Q: The target is an Asp23/Gls24 family envelope stress response protein from Lactobacillales, with this sequence: MADKIEAYKHNQVQATGAIEIAPQVIENIAAATALQSKGVRAIKRANKTIQDVFQRDAGVILYQNDRNEMVLDMSVELYFGTAVIAVAQNIQSQVIDQVKYMTDITIDVVNVHVTNLYMEKASK

The starting design is a 67-residue minibinder: DKVLKKESEEFYEGEDYYENSWKYLVEVGGRRNYIYVPFLIPKKFGLSKEEAKKLFEKIEKQLLKNN

Predicted starting complex, target first:
Amino acid sequence: MADKIEAYKHNQVQATGAIEIAPQVIENIAAATALQSKGVRAIKRANKTIQDVFQRDAGVILYQNDRNEMVLDMSVELYFGTAVIAVAQNIQSQVIDQVKYMTDITIDVVNVHVTNLYMEKASK
Amino acid sequence: DKVLKKESEEFYEGEDYYENSWKYLVEVGGRRNYIYVPFLIPKKFGLSKEEAKKLFEKIEKQLLKNN
């Protein structure tokens, strides 16, 4: 309930008010950053539910919450057998840093949903 | 960066699987964030409910290891 906070999404995201950056740019940066992180297999939407049908699910959603915090909700597939929590924390850290570096926008919260733990290893 | 606490843990028995979902409150760069981990065990693996719950306990220990 609370994590679907507020579709307050503006078409604009502003850190200091002068530059408009489309939320999709930030979402794409976050996805690309996570995909380059060690242990990440893919960025995917969550389990298929009624909500999945309503959303254009790229695996990353940017929004502002009730406290005016910039929040990224990310859904990732990780490899089973890794230090899953440590990998997820690294994603959170890297995404915050990369978004700040590329756009000068501060992301306050990155929530990571591990949507699948993938077994490495196929015979090919 | 560290796990501050386990915010919740929920077990669910579905028709074809057992599921355990963990939610952790963590600190990253001095800020609080959440990590959500659902994990499914298909019933075709032959585990009883009790065996699945014990396996979820082992899985959580693995999730929290620092490797």

Where do the two meet?

A: Binder strand 3 pairs with target strand V110 to V114 through backbone hydrogen bonds. At one end, binder R31 forms a salt bridge with target D108; at the other, binder F39 rests against target F80 and L117. Binder strand 2 and I35 cover the target helix around I85, Q89 and Q92, while the binder's helix ends beside target G81 to I85. All structures and effects described here are model predictions, untested by experiment.

Q: With the starting design as the current lead, what does R31K do?

A: Besides pairing with target D108, R31 lies against it and hydrogen-bonds to the target's I107 backbone. Predicted affinity is essentially unchanged, so the lead stays. Lysine keeps only the salt bridge, and binder N33 loses some packing, which suggests that the charge matters more than arginine's extra contacts.

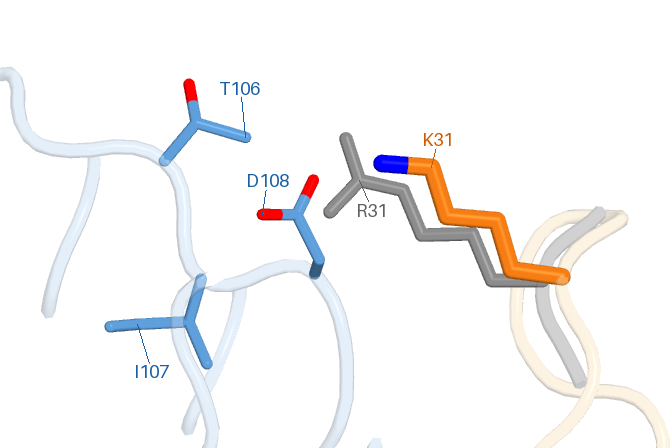
R31K beside target T106, I107 and D108, with the old side chain gray, the new one orange and target residues blue. The close-ups each come from a single predicted structure, whose polar contacts are dashed; the text goes by what most predictions agree on, which may be fewer bonds.

Q: What about R31P/I35P?

A: Both sit in strand 3, R31 facing target D108 and I35 nestling against target I85, A88 and Q92. This candidate is predicted to weaken binding, and it cannot be placed reliably on the target. Proline lacks a backbone NH and fits strands poorly, so either edit could disturb the pairing.

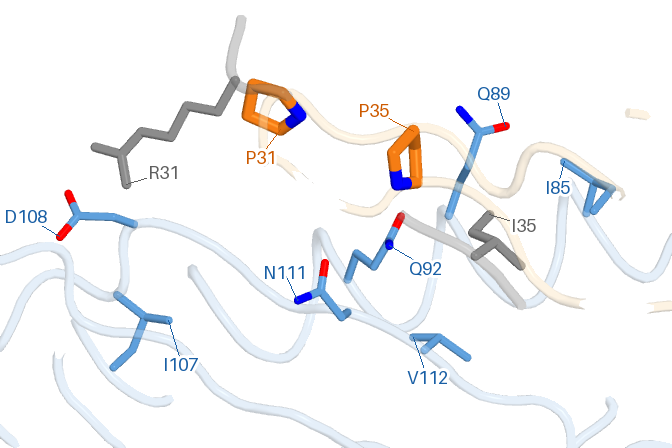
R31P/I35P overlaid on the earlier pose, near target I85, Q92, D108 and V112.

Q: And D1Y/R31Q?

A: D1, at the binder's tip, only grazes target Q89, while R31 holds the salt bridge. Predicted affinity decreases, with no dependable bound structure. Losing the positive charge is a plausible cause, although the tyrosine may contribute.

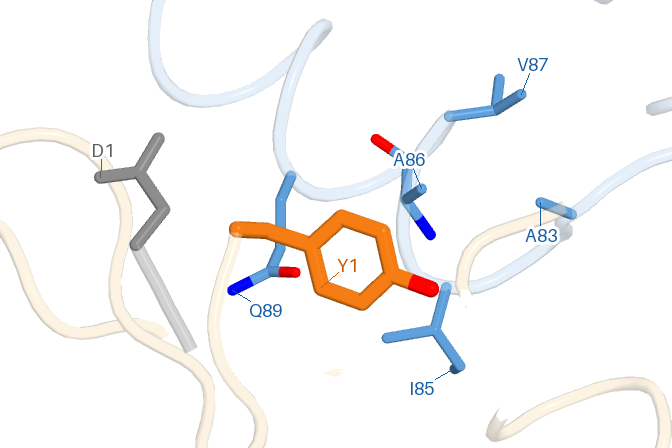
D1Y overlaid on the earlier pose, near target I85, A86 and Q89.

Q: How does V37L/P38M fare?

A: These strand 3 neighbors both lean on target V114. Replacing them is predicted to diminish binding and leaves the binder's placement uncertain. Larger side chains may crowd this spot, or the strand may need the shape that proline imposes.

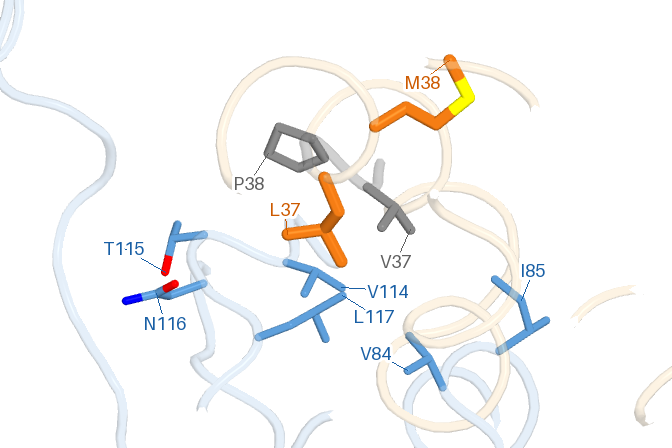
V37L/P38M overlaid on the earlier pose, near target V114 and L117.

Q: What happens with E27L/N67D?

A: E27 in strand 2 brushes target Q89, and the terminal N67 rests on target A83. The pair is predicted to weaken binding. No trustworthy pose emerges, so contacts cannot say which edit is responsible.

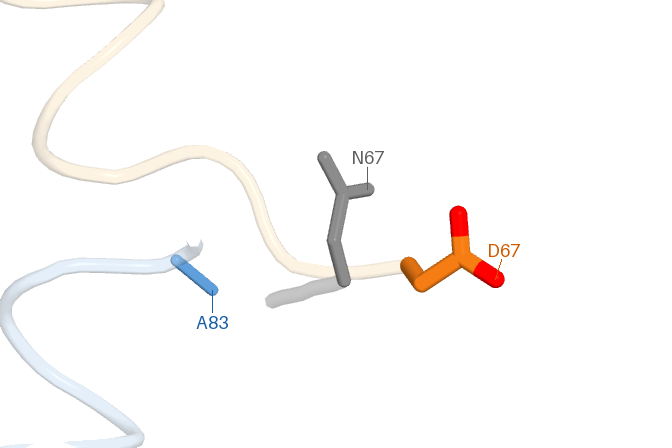
N67D beside target A83.

Q: What does N66P do?

A: N66, in the tail after the binder's helix, lightly touches target A83 and A86. Predicted affinity increases, and this candidate becomes the current lead. The contacts do not explain why: proline only skims target A83, and binder Y34 loses its packing against target N111. A stiffer tail is one possibility.

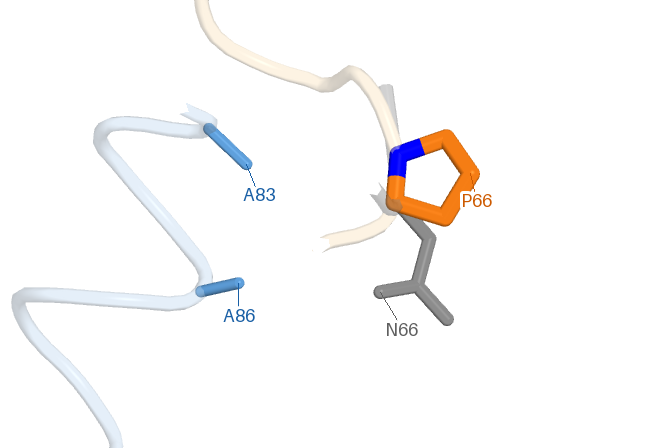
N66P beside target A83 and A86.

Q: With N66P carried forward, what about R31P/Y34M?

A: R31 pairs with target D108, and Y34's backbone hydrogen-bonds to target Q92, N111 and V112. Predicted affinity decreases sharply, and no reliable complex is modelled. Methionine could in principle keep those backbone bonds, so proline is the likelier culprit, though neither edit is isolated.

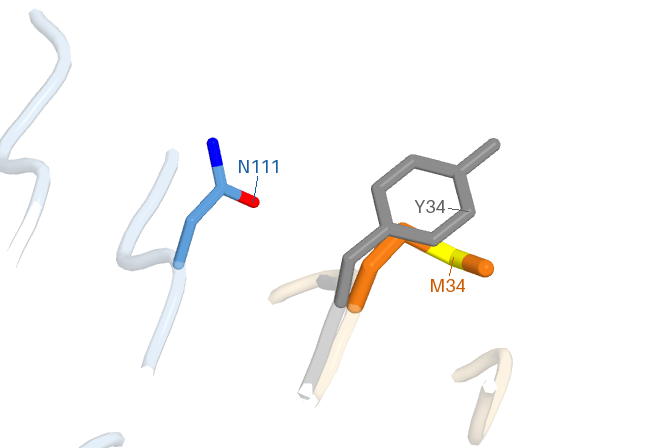
Y34M beside target N111.

Q: And Y24E/L63V?

A: Y24 in strand 2 covers target I85. L63 in the helix touches target V84 and shares a backbone hydrogen bond with target I85. Predicted affinity holds about level, and the lead stays. Binder E24 still meets target I85, binder V63 shifts to target F80, and binder L64 takes over L63's former contacts. That rearrangement may offset the contacts that binder K2 and V28 lose on the target helix.

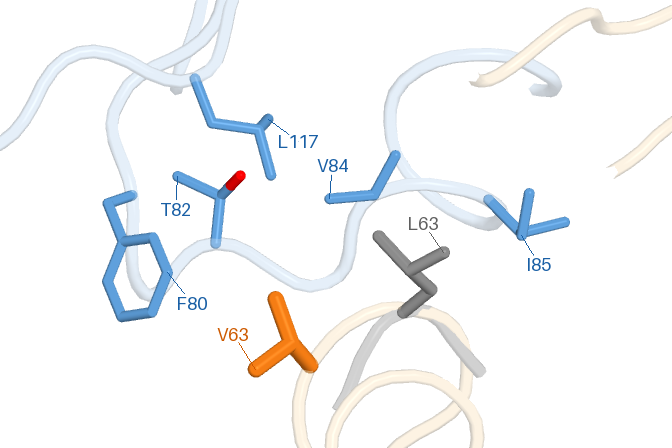
L63V among target F80, V84, I85 and L117.

Q: How does K2Y/L63A compare?

A: K2 in strand 1 hydrogen-bonds through its backbone to target Q89, and L63 holds target V84 and I85. This candidate is predicted to diminish binding. Both new residues make only glancing contact, and binder V28, N33 and I35 lose some packing, although binder E27 gains a hydrogen bond to target Q89. Alanine may be too small to seat the helix, but K2Y could share the blame.

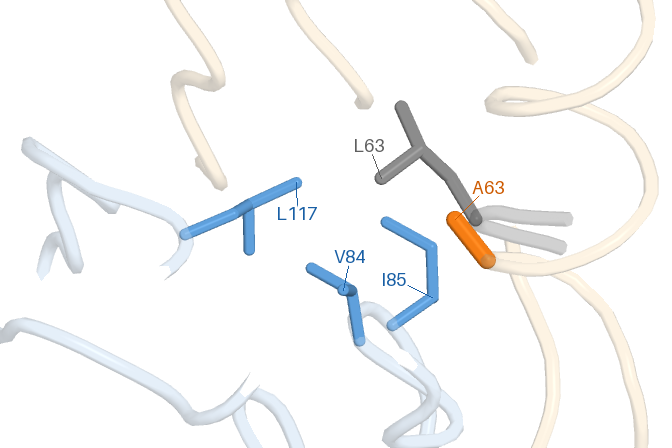
L63A near target V84, I85 and L117.

Q: What about I35Y/N67V?

A: I35 fits against target I85, A88 and Q92, and N67 lies on target A83 and A86. The edits are predicted to weaken binding greatly, leaving no credible pose. Tyrosine is probably too bulky for the space against the target helix, though an effect of the valine cannot be excluded.

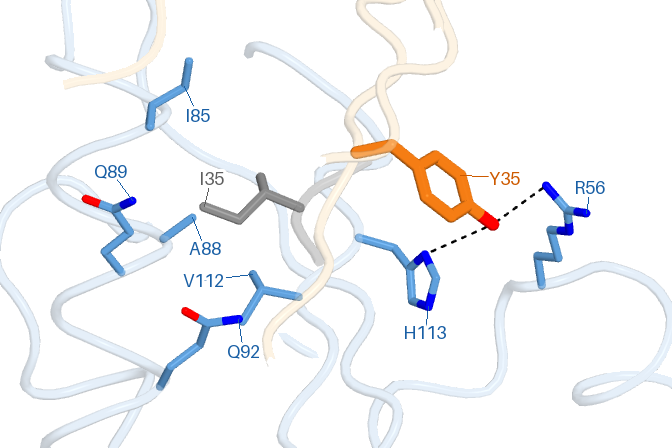
I35Y among target I85, A88, Q92 and V112.

Q: What comes of F39V/L63M?

A: F39 contacts target F80 and L117, while L63 sits on target V84. Together the edits are predicted to boost binding, and both enter the current lead. V39 scarcely reaches target L117, but M63 keeps the packing and makes backbone hydrogen bonds with both target V84 and I85. Flexible methionine may let the helix end settle better, outweighing the lost aromatic contact.

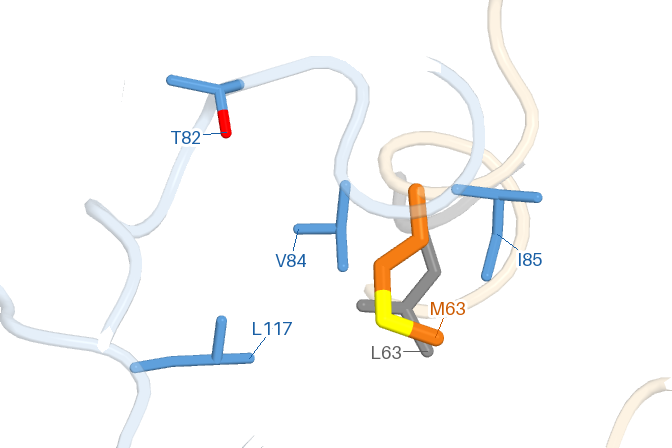
L63M among target T82, V84, I85 and L117.

Q: And L64D, next door?

A: L64, in the binder's helix, presses against target I85. Predicted affinity decreases. Aspartate hardly touches that isoleucine, and binder N33 loses its packing on target Q92. A short, charged side chain is probably a poor cover for this hydrophobic spot.

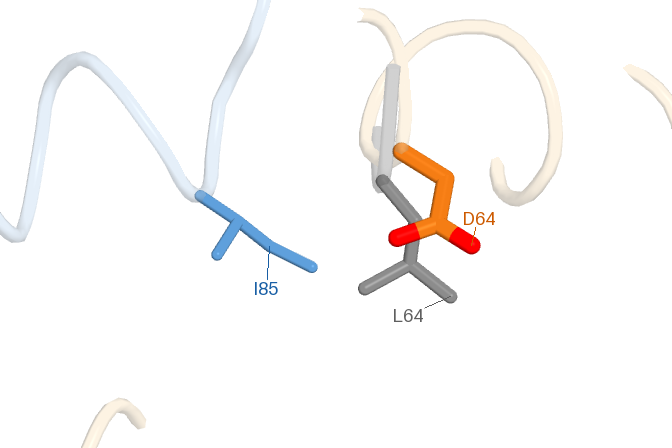
L64D beside target I85.

Q: What does E27D/R31E do?

A: E27 is in faint contact with target Q89, and R31 lies against target D108 in a salt bridge. This candidate is predicted to weaken binding. D27 remains marginal, whereas E31 loses the bridge and sits near the negatively charged target E69. Charge reversal is the likely cause, consistent with lysine being tolerated here.

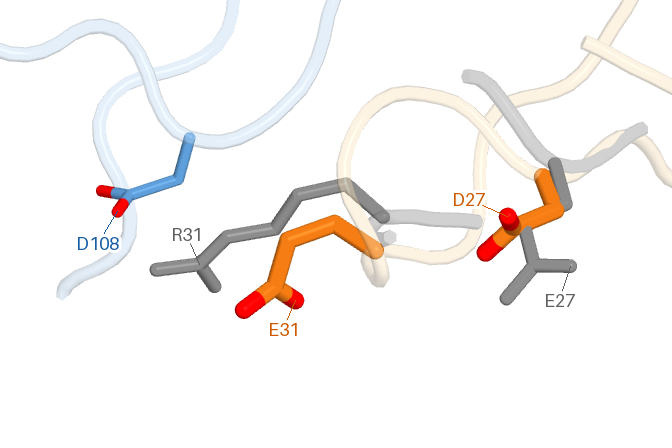
E27D/R31E, shown with target D108.

Q: How about Q62T?

A: Q62, in the helix, rests on target G81 and hydrogen-bonds to its backbone. There is no appreciable change in predicted affinity, so the lead keeps glutamine. Threonine retains the packing without the hydrogen bond, suggesting that the bond adds little.

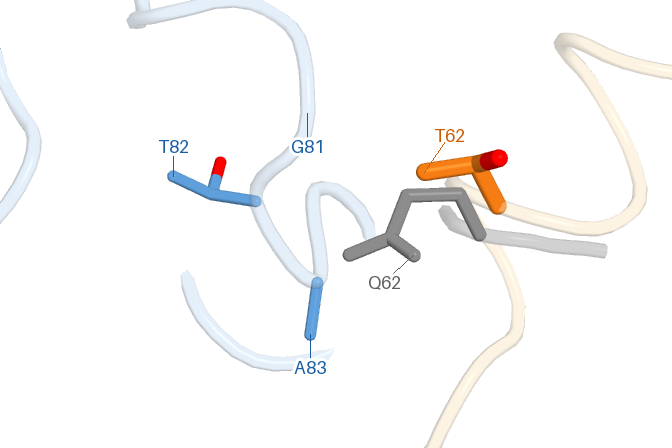
Q62T beside target G81, T82 and A83.

Q: And G14K/P38L?

A: G14 lies in a loop with no lasting target contact, and P38 now only grazes target V114. The pair is predicted to diminish binding severely, and the bound arrangement is unresolved. Such sparse contacts do not account for that. Glycine and proline both have unusual backbone preferences, so the binder's own fold may suffer.

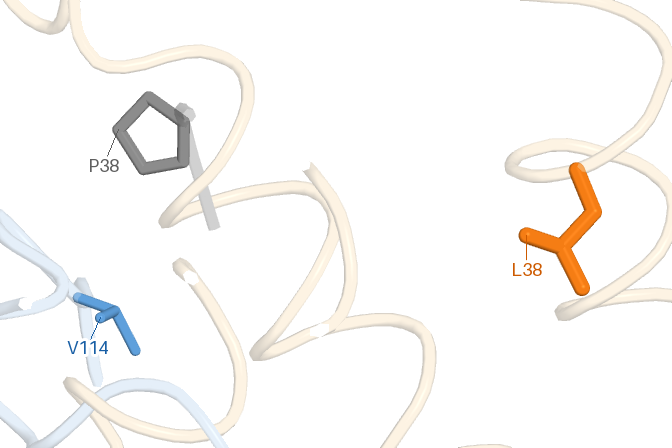
P38L overlaid on the earlier pose, beside target V114.

Q: What happens with V3I/F45D?

A: V3 in strand 1 just reaches target I85 and Q89, while loop residue F45 makes no consistent contact. Predicted affinity increases, and the current lead takes both edits. I3 now sits against target I85, and binder R31 regains its hydrogen bond to the target's I107 backbone. Isoleucine's extra carbon may fill a gap, though D45, still off the interface, could help indirectly.

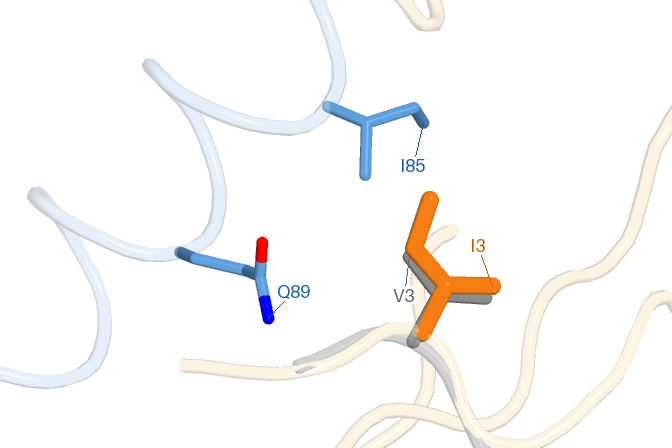
V3I beside target I85 and Q89.

Q: What about V28T/V39F?

A: V28 in strand 2 lies across target Q89, Q92 and S93, and V39 now rests on target L117. This candidate is predicted to strengthen binding and becomes the current lead. T28 keeps valine's packing and adds hydrogen bonds to both glutamines, while binder E27's backbone also bonds to target Q89. The restored F39 spans target F80, L117 and M119. Both edits plausibly help, a hydroxyl suiting the polar patch and a ring the hydrophobic one.

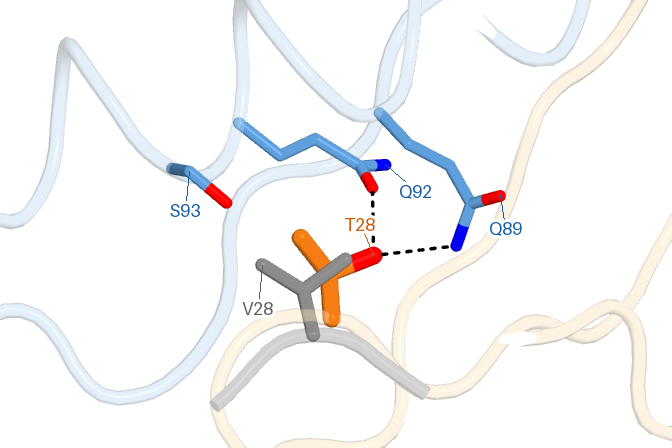
V28T against target Q89, Q92 and S93.

Q: And N67W?

A: N67 touches target A83 and A86. Predicted affinity stays about the same, so the edit is not kept. Tryptophan reaches target K38, A86, V87 and N90, but broader contact at the chain's end apparently brings no net benefit.

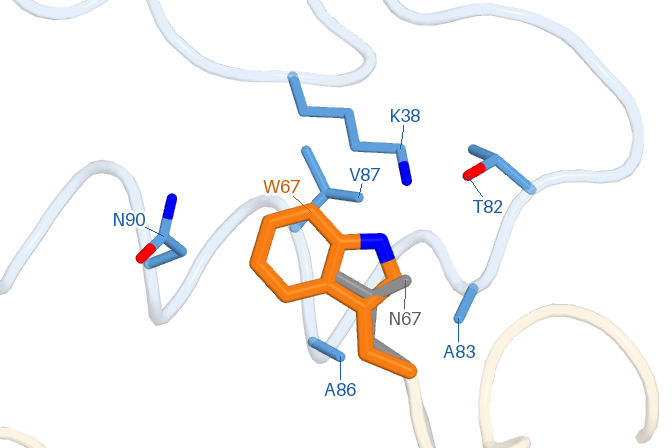
N67W among target K38, A83, A86, V87 and N90.

Q: Which design ranks highest overall?

A: The current lead, which differs from the start by V3I/V28T/F45D/L63M/N66P. It is predicted to bind far more strongly, with a confidently modelled interface.

Its sequence is: DKILKKESEEFYEGEDYYENSWKYLVETGGRRNYIYVPFLIPKKDGLSKEEAKKLFEKIEKQMLKPN

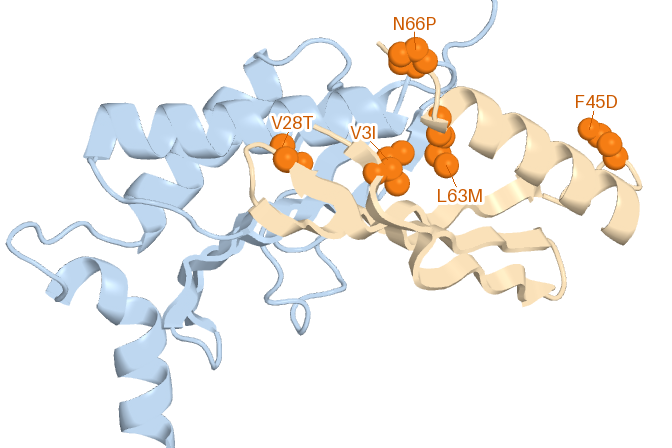
The whole final complex, with the target pale blue, the binder pale orange and side chains that differ from the start as orange spheres.

Q: What does this target want from a binder?

A: The predictions favor an intact strand at binder positions 33 to 37, paired with target V110 to V114. Around it they favor a positive charge at 31 for target D108, an aliphatic side chain such as isoleucine at 35, and a hydrophobic one at 39, where phenylalanine reaches further than valine. Target I85 is covered by binder I3, Y24, I35 and L64, with M63 on the adjacent target V84. The polar target Q89 and Q92 appear to suit a small hydrogen-bonding residue such as threonine at 28, and proline is favored at 66 in the tail.

They disfavor proline at binder positions 31 or 35, acidic residues at 31 or 64, a bulky ring at 35, alanine at 63 and replacement of P38. Apart from L64D, those warnings come from paired edits, so each is an inference about which edit does the harm.